# Side-chain replacements in a minibinder for a Paenibacillus ESAT-6-like protein

Our target is an ESAT-6-like protein from Paenibacillus: MPTPQEIRRQAANVNSAAEDVRREQSKNDSSAGQSSTWWKGEAGDTYRKEYAEISQEITKLLNRLRDLQSQLSRLAAGVQRADEERARARAAEEAAQRALAAAAKKK

We start from this 74-residue minibinder: LKELLKEAQEIAATTVEIGKKVADPKFESPSEEIIVEKAKEIVKALNALADIIAVPVAIEEAEKAGGAKGGHHH

A model of the two together, with the target as the first chain:
Amino acid sequence: MPTPQEIRRQAANVNSAAEDVRREQSKNDSSAGQSSTWWKGEAGDTYRKEYAEISQEITKLLNRLRDLQSQLSRLAAGVQRADEERARARAAEEAAQRALAAAAKKK
Amino acid sequence: LKELLKEAQEIAATTVEIGKKVADPKFESPSEEIIVEKAKEIVKALNALADIIAVPVAIEEAEKAGGAKGGHHH
């Protein structure tokens, strides 16, 4: 099973890169909007339309990454809980073995 | 867990396609170059997550295949 730490580390890498993409997308959105003041005509209109379509696709991607990160957080928590349950079961087995050894000693 | 692996792989493929569109020469700017580089980082991280998830998915599928034949293991 993958460790909770490995899952969380990769999810953090995704989140950090996604935040950087969102920041640059915001800068590009502003720049594309301002281009209408100096770049007029059909070519400029086509540029702004094509950029807007790509920007929308980026927004959808970032939303999917956010949902994926939520699912990865739940996976990491589930793996951690399973590890803790195994540790408790191991401790209970060791306690039982010590109790049996103690009982045998009294004989 | 298989659904999570599939989603990670699909997002990675979508990220590659978006990166290609952003890399179009008519959009050349510092911000677009940064978006392309970060898209590559996202794909790398998603591929790593897919590798991490693929092991438990394979184990789960082997257990199902074993159980599906009237009990256990082929």

The site runs along the target's helices. The binder's first helix lies against a nonpolar strip that includes target Ile58, Leu61, Leu65 and Leu68, bordered by Glu57 and Arg64. The binder's connecting loop sets Phe27 against target Tyr47 and Tyr51, and its second helix runs back past target Glu24, Asp20 and Ala17 toward Pro2.

Every structure here is a model, and every binding outcome is a prediction from such models, not a measurement. Each design makes one replacement in the binder and is compared with its parent, the best design up to that point.

## Leu4→Lys

We begin in the first helix with Leu4→Lys, and predicted binding is weaker. Leucine rests against target Gln71, Leu72 and Leu75, whereas the lysine design cannot be placed reliably on the target. A charge probably suits this largely nonpolar patch poorly, and we keep leucine.

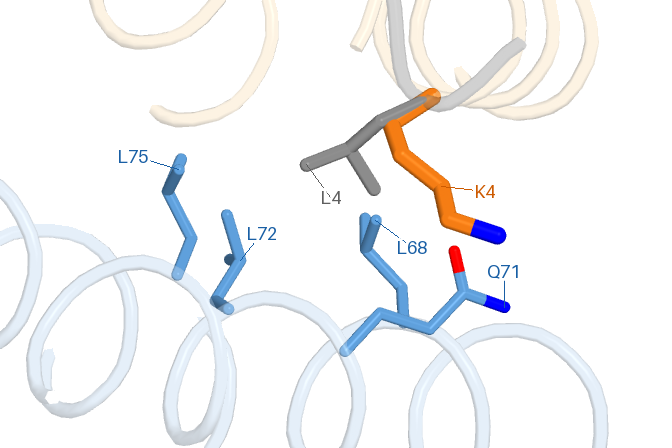
Leu4→Lys, with the old side chain in gray, the new one in orange, and target Leu68, Gln71, Leu72 and Leu75 in blue. The close-ups each come from a single predicted structure, whose polar contacts are dashed; the description keeps to bonds found in a majority of the models.

## Ala8→Val

One turn along, Ala8→Val improves predicted binding. Alanine hardly reaches target Leu68, while valine packs against it, plausibly filling a gap with its extra methyl groups. Contacts also shift on the second helix, where binder Leu46 trades target Leu65 for Val14 and binder Leu49 gains target Ile7. This design becomes the parent.

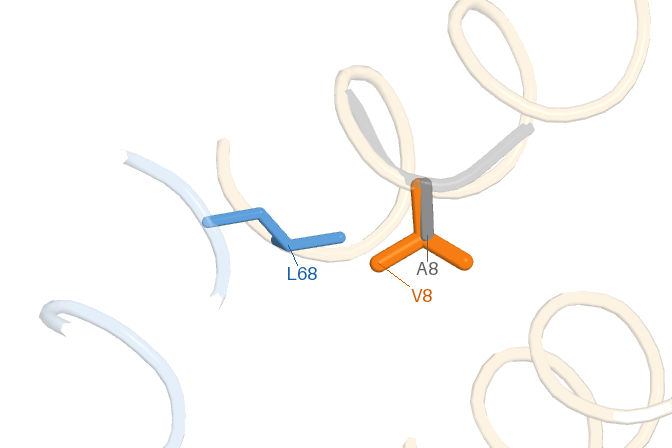
Ala8→Val beside target Leu68.

## Ile52→Met

In the second helix, Ile52→Met is predicted to be tolerated. Both side chains lie against target Pro2 and Glu6, so flexible methionine seems to do the same job as branched isoleucine. With nothing gained, isoleucine stays.

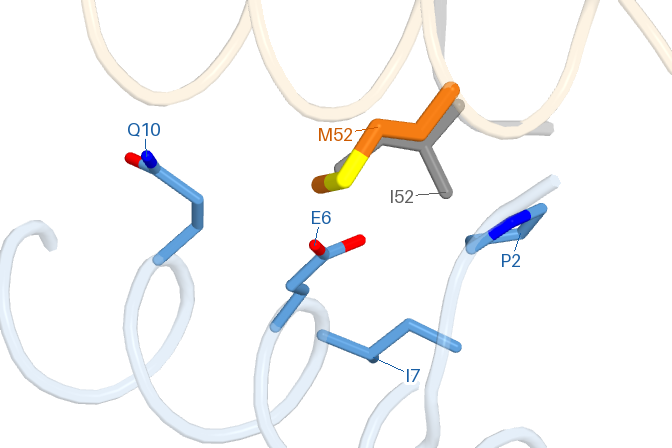
Ile52→Met with target Pro2, Glu6, Ile7 and Gln10.

## Ile35→Phe

Ile35→Phe, early in that helix, is computed to be unfavorable. Isoleucine contacts target Glu24, and phenylalanine reaches Val21, Gln25 and Ile58 as well. Far along the helix, however, binder Ile53 loses target Leu75. The ring may gain local contact by disturbing how the whole helix sits, and we leave it behind.

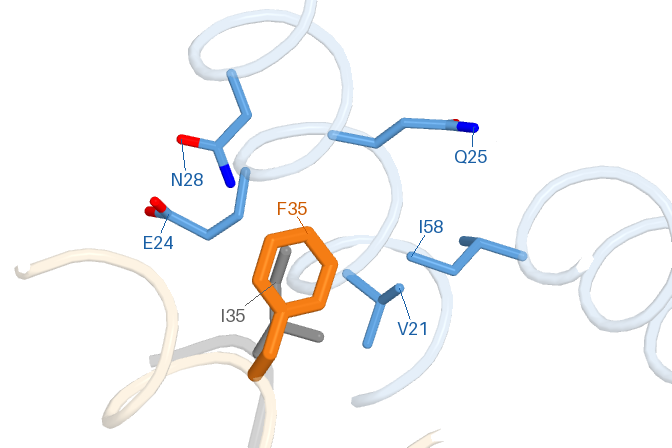
Ile35→Phe among target Val21, Glu24, Gln25, Asn28 and Ile58.

## Lys38→Trp

With Lys38→Trp, a turn further on, predicted binding is much weaker. Lysine lays its hydrocarbon stem against target Ala17, Asp20 and Val21, and its charged tip forms a salt bridge with Asp20. Tryptophan gives no dependable model of the complex. Lost charge and added bulk could both contribute, and lysine remains.

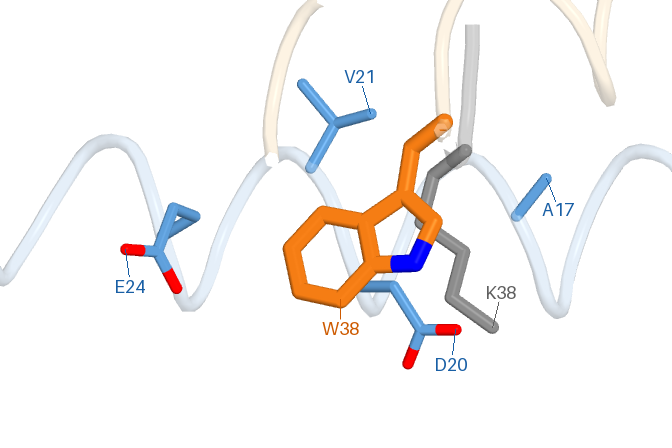
Lys38→Trp with target Ala17, Asp20, Val21 and Glu24.

## Glu41→Arg

Glu41→Arg, midway along the second helix, is predicted to be severely damaging. Glutamate only grazes target Ala17, yet arginine leaves the binder's placement uncertain. The contacts do not explain so large an effect, though reversing the charge might upset the local electrostatics. We retain glutamate.

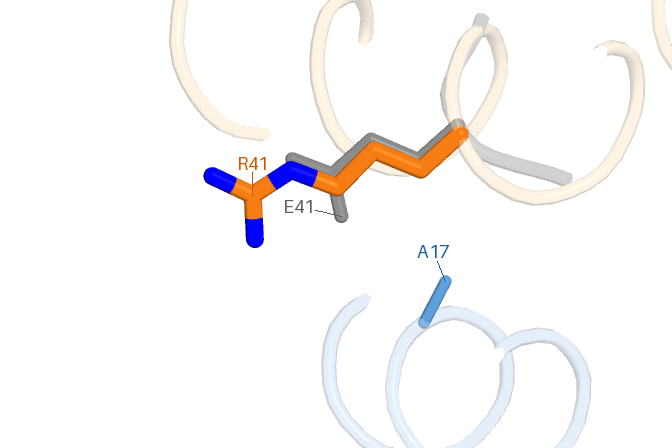
Glu41→Arg near target Ala17, with the variant laid onto the parent's pose.

## Leu49→Ile

Further along, Leu49→Ile leaves predicted binding essentially unchanged. Isoleucine keeps leucine's contacts with target Gln10 and Leu72 but drops Ile7, and binder Leu4 loses target Leu75. A nonpolar side chain of the same size apparently preserves enough of the fit. The parent stands.

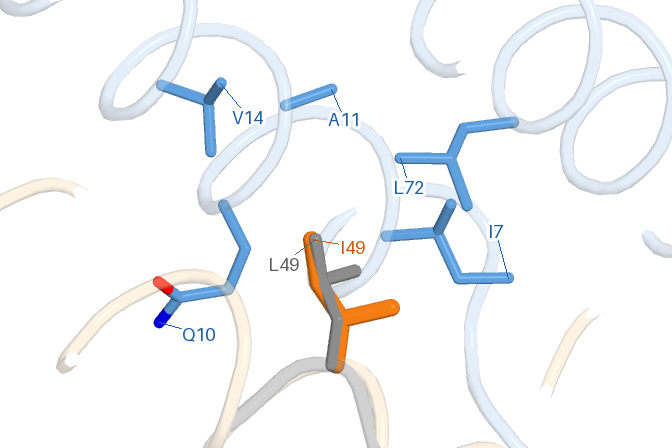
Leu49→Ile among target Ile7, Gln10, Ala11, Val14 and Leu72.

## Lys21→His

Near the end of the first helix, Lys21→His reduces predicted binding. Both residues touch target Ile54, but lysine's packing and salt bridge with target Glu57 give way to a hydrogen bond. Histidine, shorter and mostly neutral, is probably a poorer partner for that carboxylate. Lysine stays.

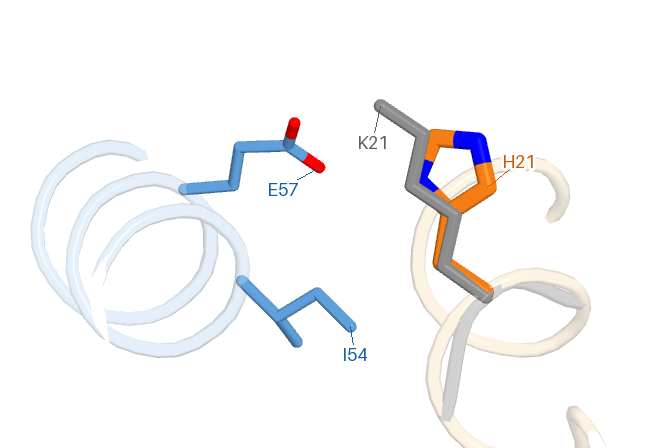
Lys21→His beside target Ile54 and Glu57.

## Pro56→Leu

Pro56→Leu, late in the second helix, is computed to be favorable. Proline meets only target Pro2, while leucine also reaches Leu75 and Val79. Binder Val55 gains target Pro2, although binder Leu1 loses target Leu75. Wider nonpolar coverage is a likely reason, and removing proline may also steady the helix. We carry Leu56 forward with Val8.

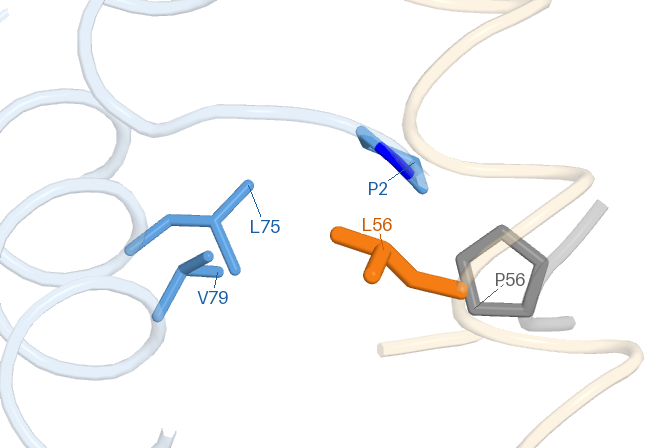
Pro56→Leu with target Pro2, Leu75 and Val79.

## Ile59→Leu

A turn beyond, Ile59→Leu makes little difference to predicted binding. Isoleucine rests on target Met1, whereas leucine finds no lasting partner; elsewhere, binder Ile42 picks up target Ala18. Contact with the very tip of the target may count for little. We keep the parent.

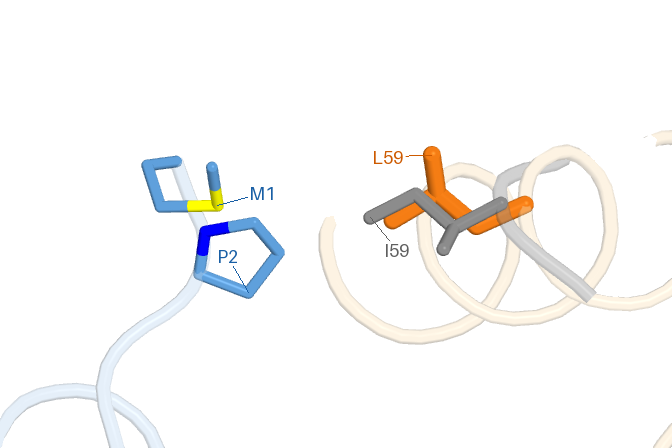
Ile59→Leu near target Met1 and Pro2.

## Leu46→Val

For Leu46→Val, in the middle of the second helix, predicted binding is about the same. The shorter valine nearly loses leucine's contact with target Val14, while binder Lys38 gains target Val21. This position seems to allow a smaller nonpolar side chain, but leucine remains.

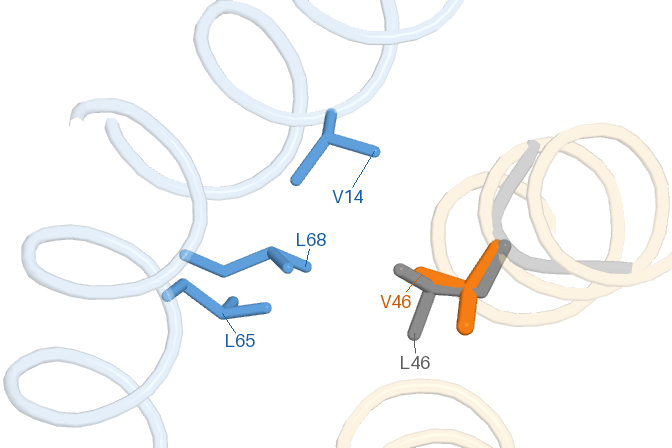
Leu46→Val with target Val14, Leu65 and Leu68.

## Ile34→Arg

Ile34→Arg, early in the second helix, is computed to be neutral. Like isoleucine, arginine lies against target Glu24, and it adds a salt bridge there. It also comes close to the positive target Lys27, so attraction and repulsion may offset each other. The parent is unchanged.

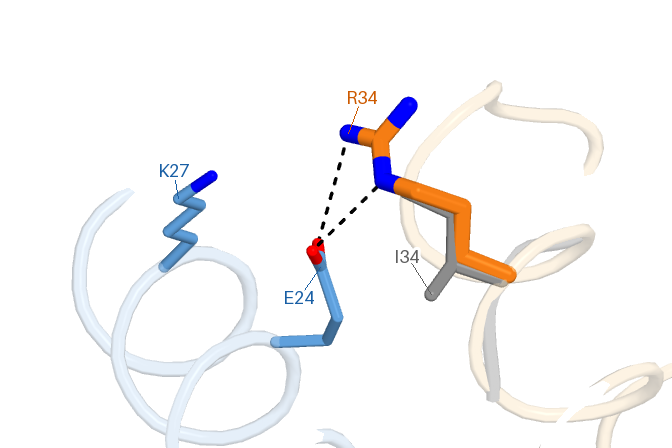
Ile34→Arg beside target Glu24 and Lys27.

## Ser29→Asn

In the connecting loop, Ser29→Asn is predicted to be tolerated. Serine and asparagine each just brush target Asn28, so the amide apparently adds no useful interaction. We stay with serine.

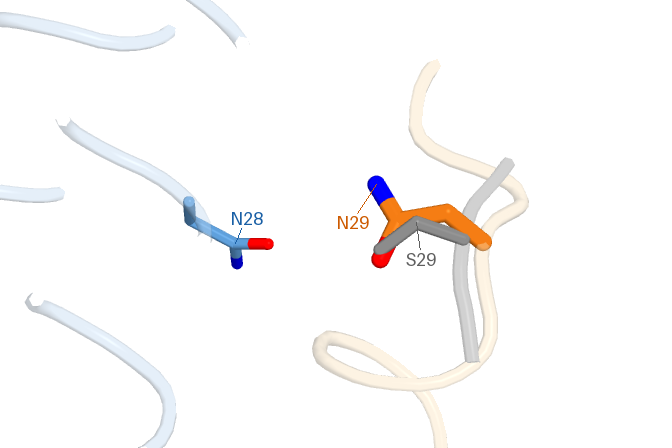
Ser29→Asn near target Asn28.

## Thr15→Phe

Thr15→Phe, in the first helix, sharply reduces predicted binding. Threonine sits against target Leu61, but phenylalanine instead meets Tyr51, Ile54 and Ile58, and binder Lys21 loses its packing against target Glu57. The change of partners suggests that the ring does not fit threonine's space and displaces the binder. Threonine is retained.

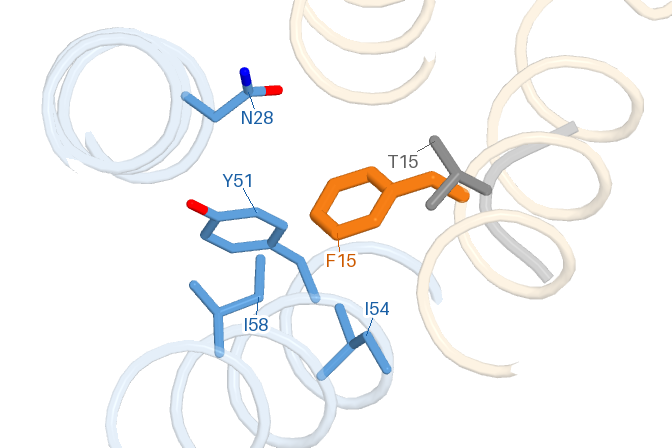
Thr15→Phe with target Asn28, Tyr51, Ile54 and Ile58, with the parent laid onto the new pose.

## Ile11→His

One turn back, Ile11→His is computed to be strongly unfavorable. Isoleucine nestles against target Arg64, Leu65 and Leu68; with histidine, no convincing bound arrangement emerges. A flat, polar ring is presumably a poor match for this leucine-lined surface. We keep isoleucine.

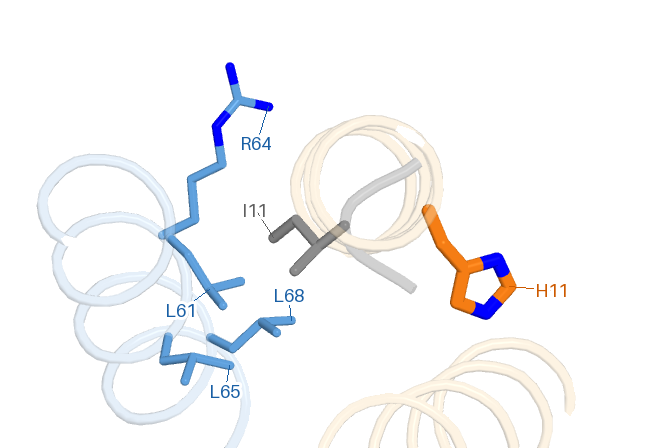
Ile11→His among target Leu61, Arg64, Leu65 and Leu68.

## Ile34→Lys

Back in the second helix, Ile34→Lys leaves predicted binding roughly unchanged. Lysine preserves the packing against target Glu24 without forming a salt bridge. Isoleucine, arginine and lysine all fare alike, which suggests that positive charge brings little net benefit here. Isoleucine stays.

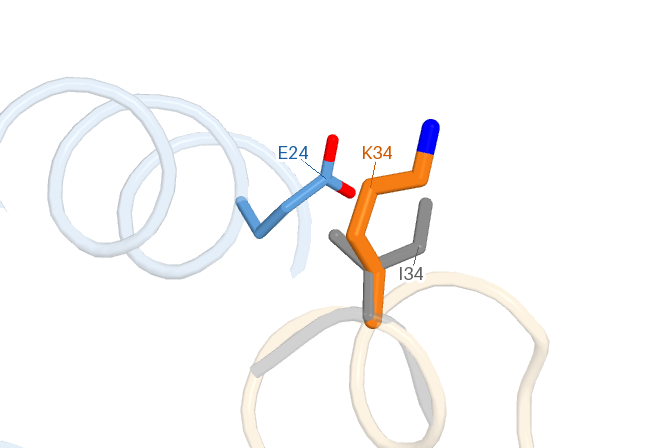
Ile34→Lys beside target Glu24.

## Glu32→Ser

With Glu32→Ser, near the start of the second helix, predicted binding is stronger. Glutamate scarcely meets target Asn28, whereas serine forms a hydrogen bond with it, and binder Ile35 gains target Val21. The short side chain may let this end of the helix settle more snugly. We carry serine forward.

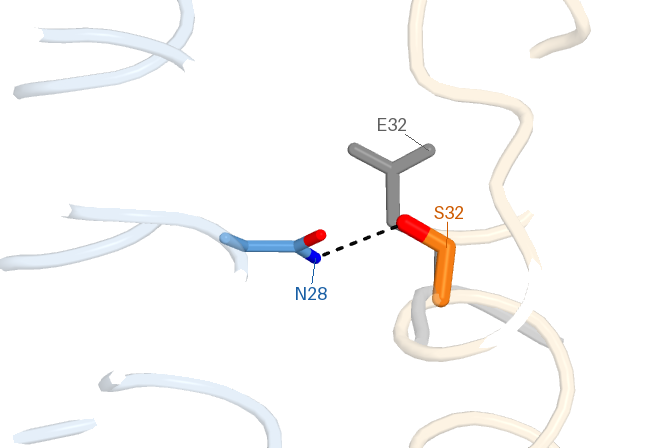
Glu32→Ser beside target Asn28.

## Ala8→Val, Glu32→Ser and Pro56→Leu together

The best design of the series carries these three replacements: LKELLKEVQEIAATTVEIGKKVADPKFESPSSEIIVEKAKEIVKALNALADIIAVLVAIEEAEKAGGAKGGHHH

Its predicted binding is much stronger than that of the starting design, and its interface is modeled with confidence.

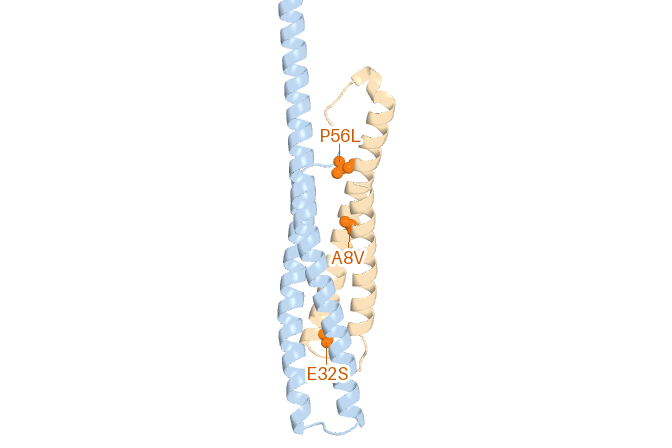
The whole final complex, with the target in pale blue, the binder in pale orange, and binder Val8, Ser32 and Leu56 as orange spheres.

## What this target wants from a binder

Along the first helix, the predictions favor aliphatic side chains against the target's leucine-rich strip: binder Leu4, Val8 and Ile11, followed by a compact Thr15. On the second helix, they favor Ile35 over an aromatic ring, and Leu56 reaching target Pro2, Leu75 and Val79. Binder Ile18, Phe27 and Ile42 also pack in the modeled interface, and binder Glu7 and Glu10 pair with target Arg64, though none of these is varied here.

Among the polar contacts, the predictions favor binder Lys21 opposite target Glu57, binder Lys38 opposite target Asp20, and a small hydrogen-bonding Ser32 beside target Asn28. Binder positions 29, 46, 49, 52 and 59 accept the conservative replacements tried, and position 34 accepts a positive charge, all without clear gain.

The predictions argue against charge or polarity at binder positions 4 and 11, aromatic bulk at 15, 35 and 38, histidine at 21, and arginine at 41. Extra contact appears to help when it fits the available space and leaves both helices well seated.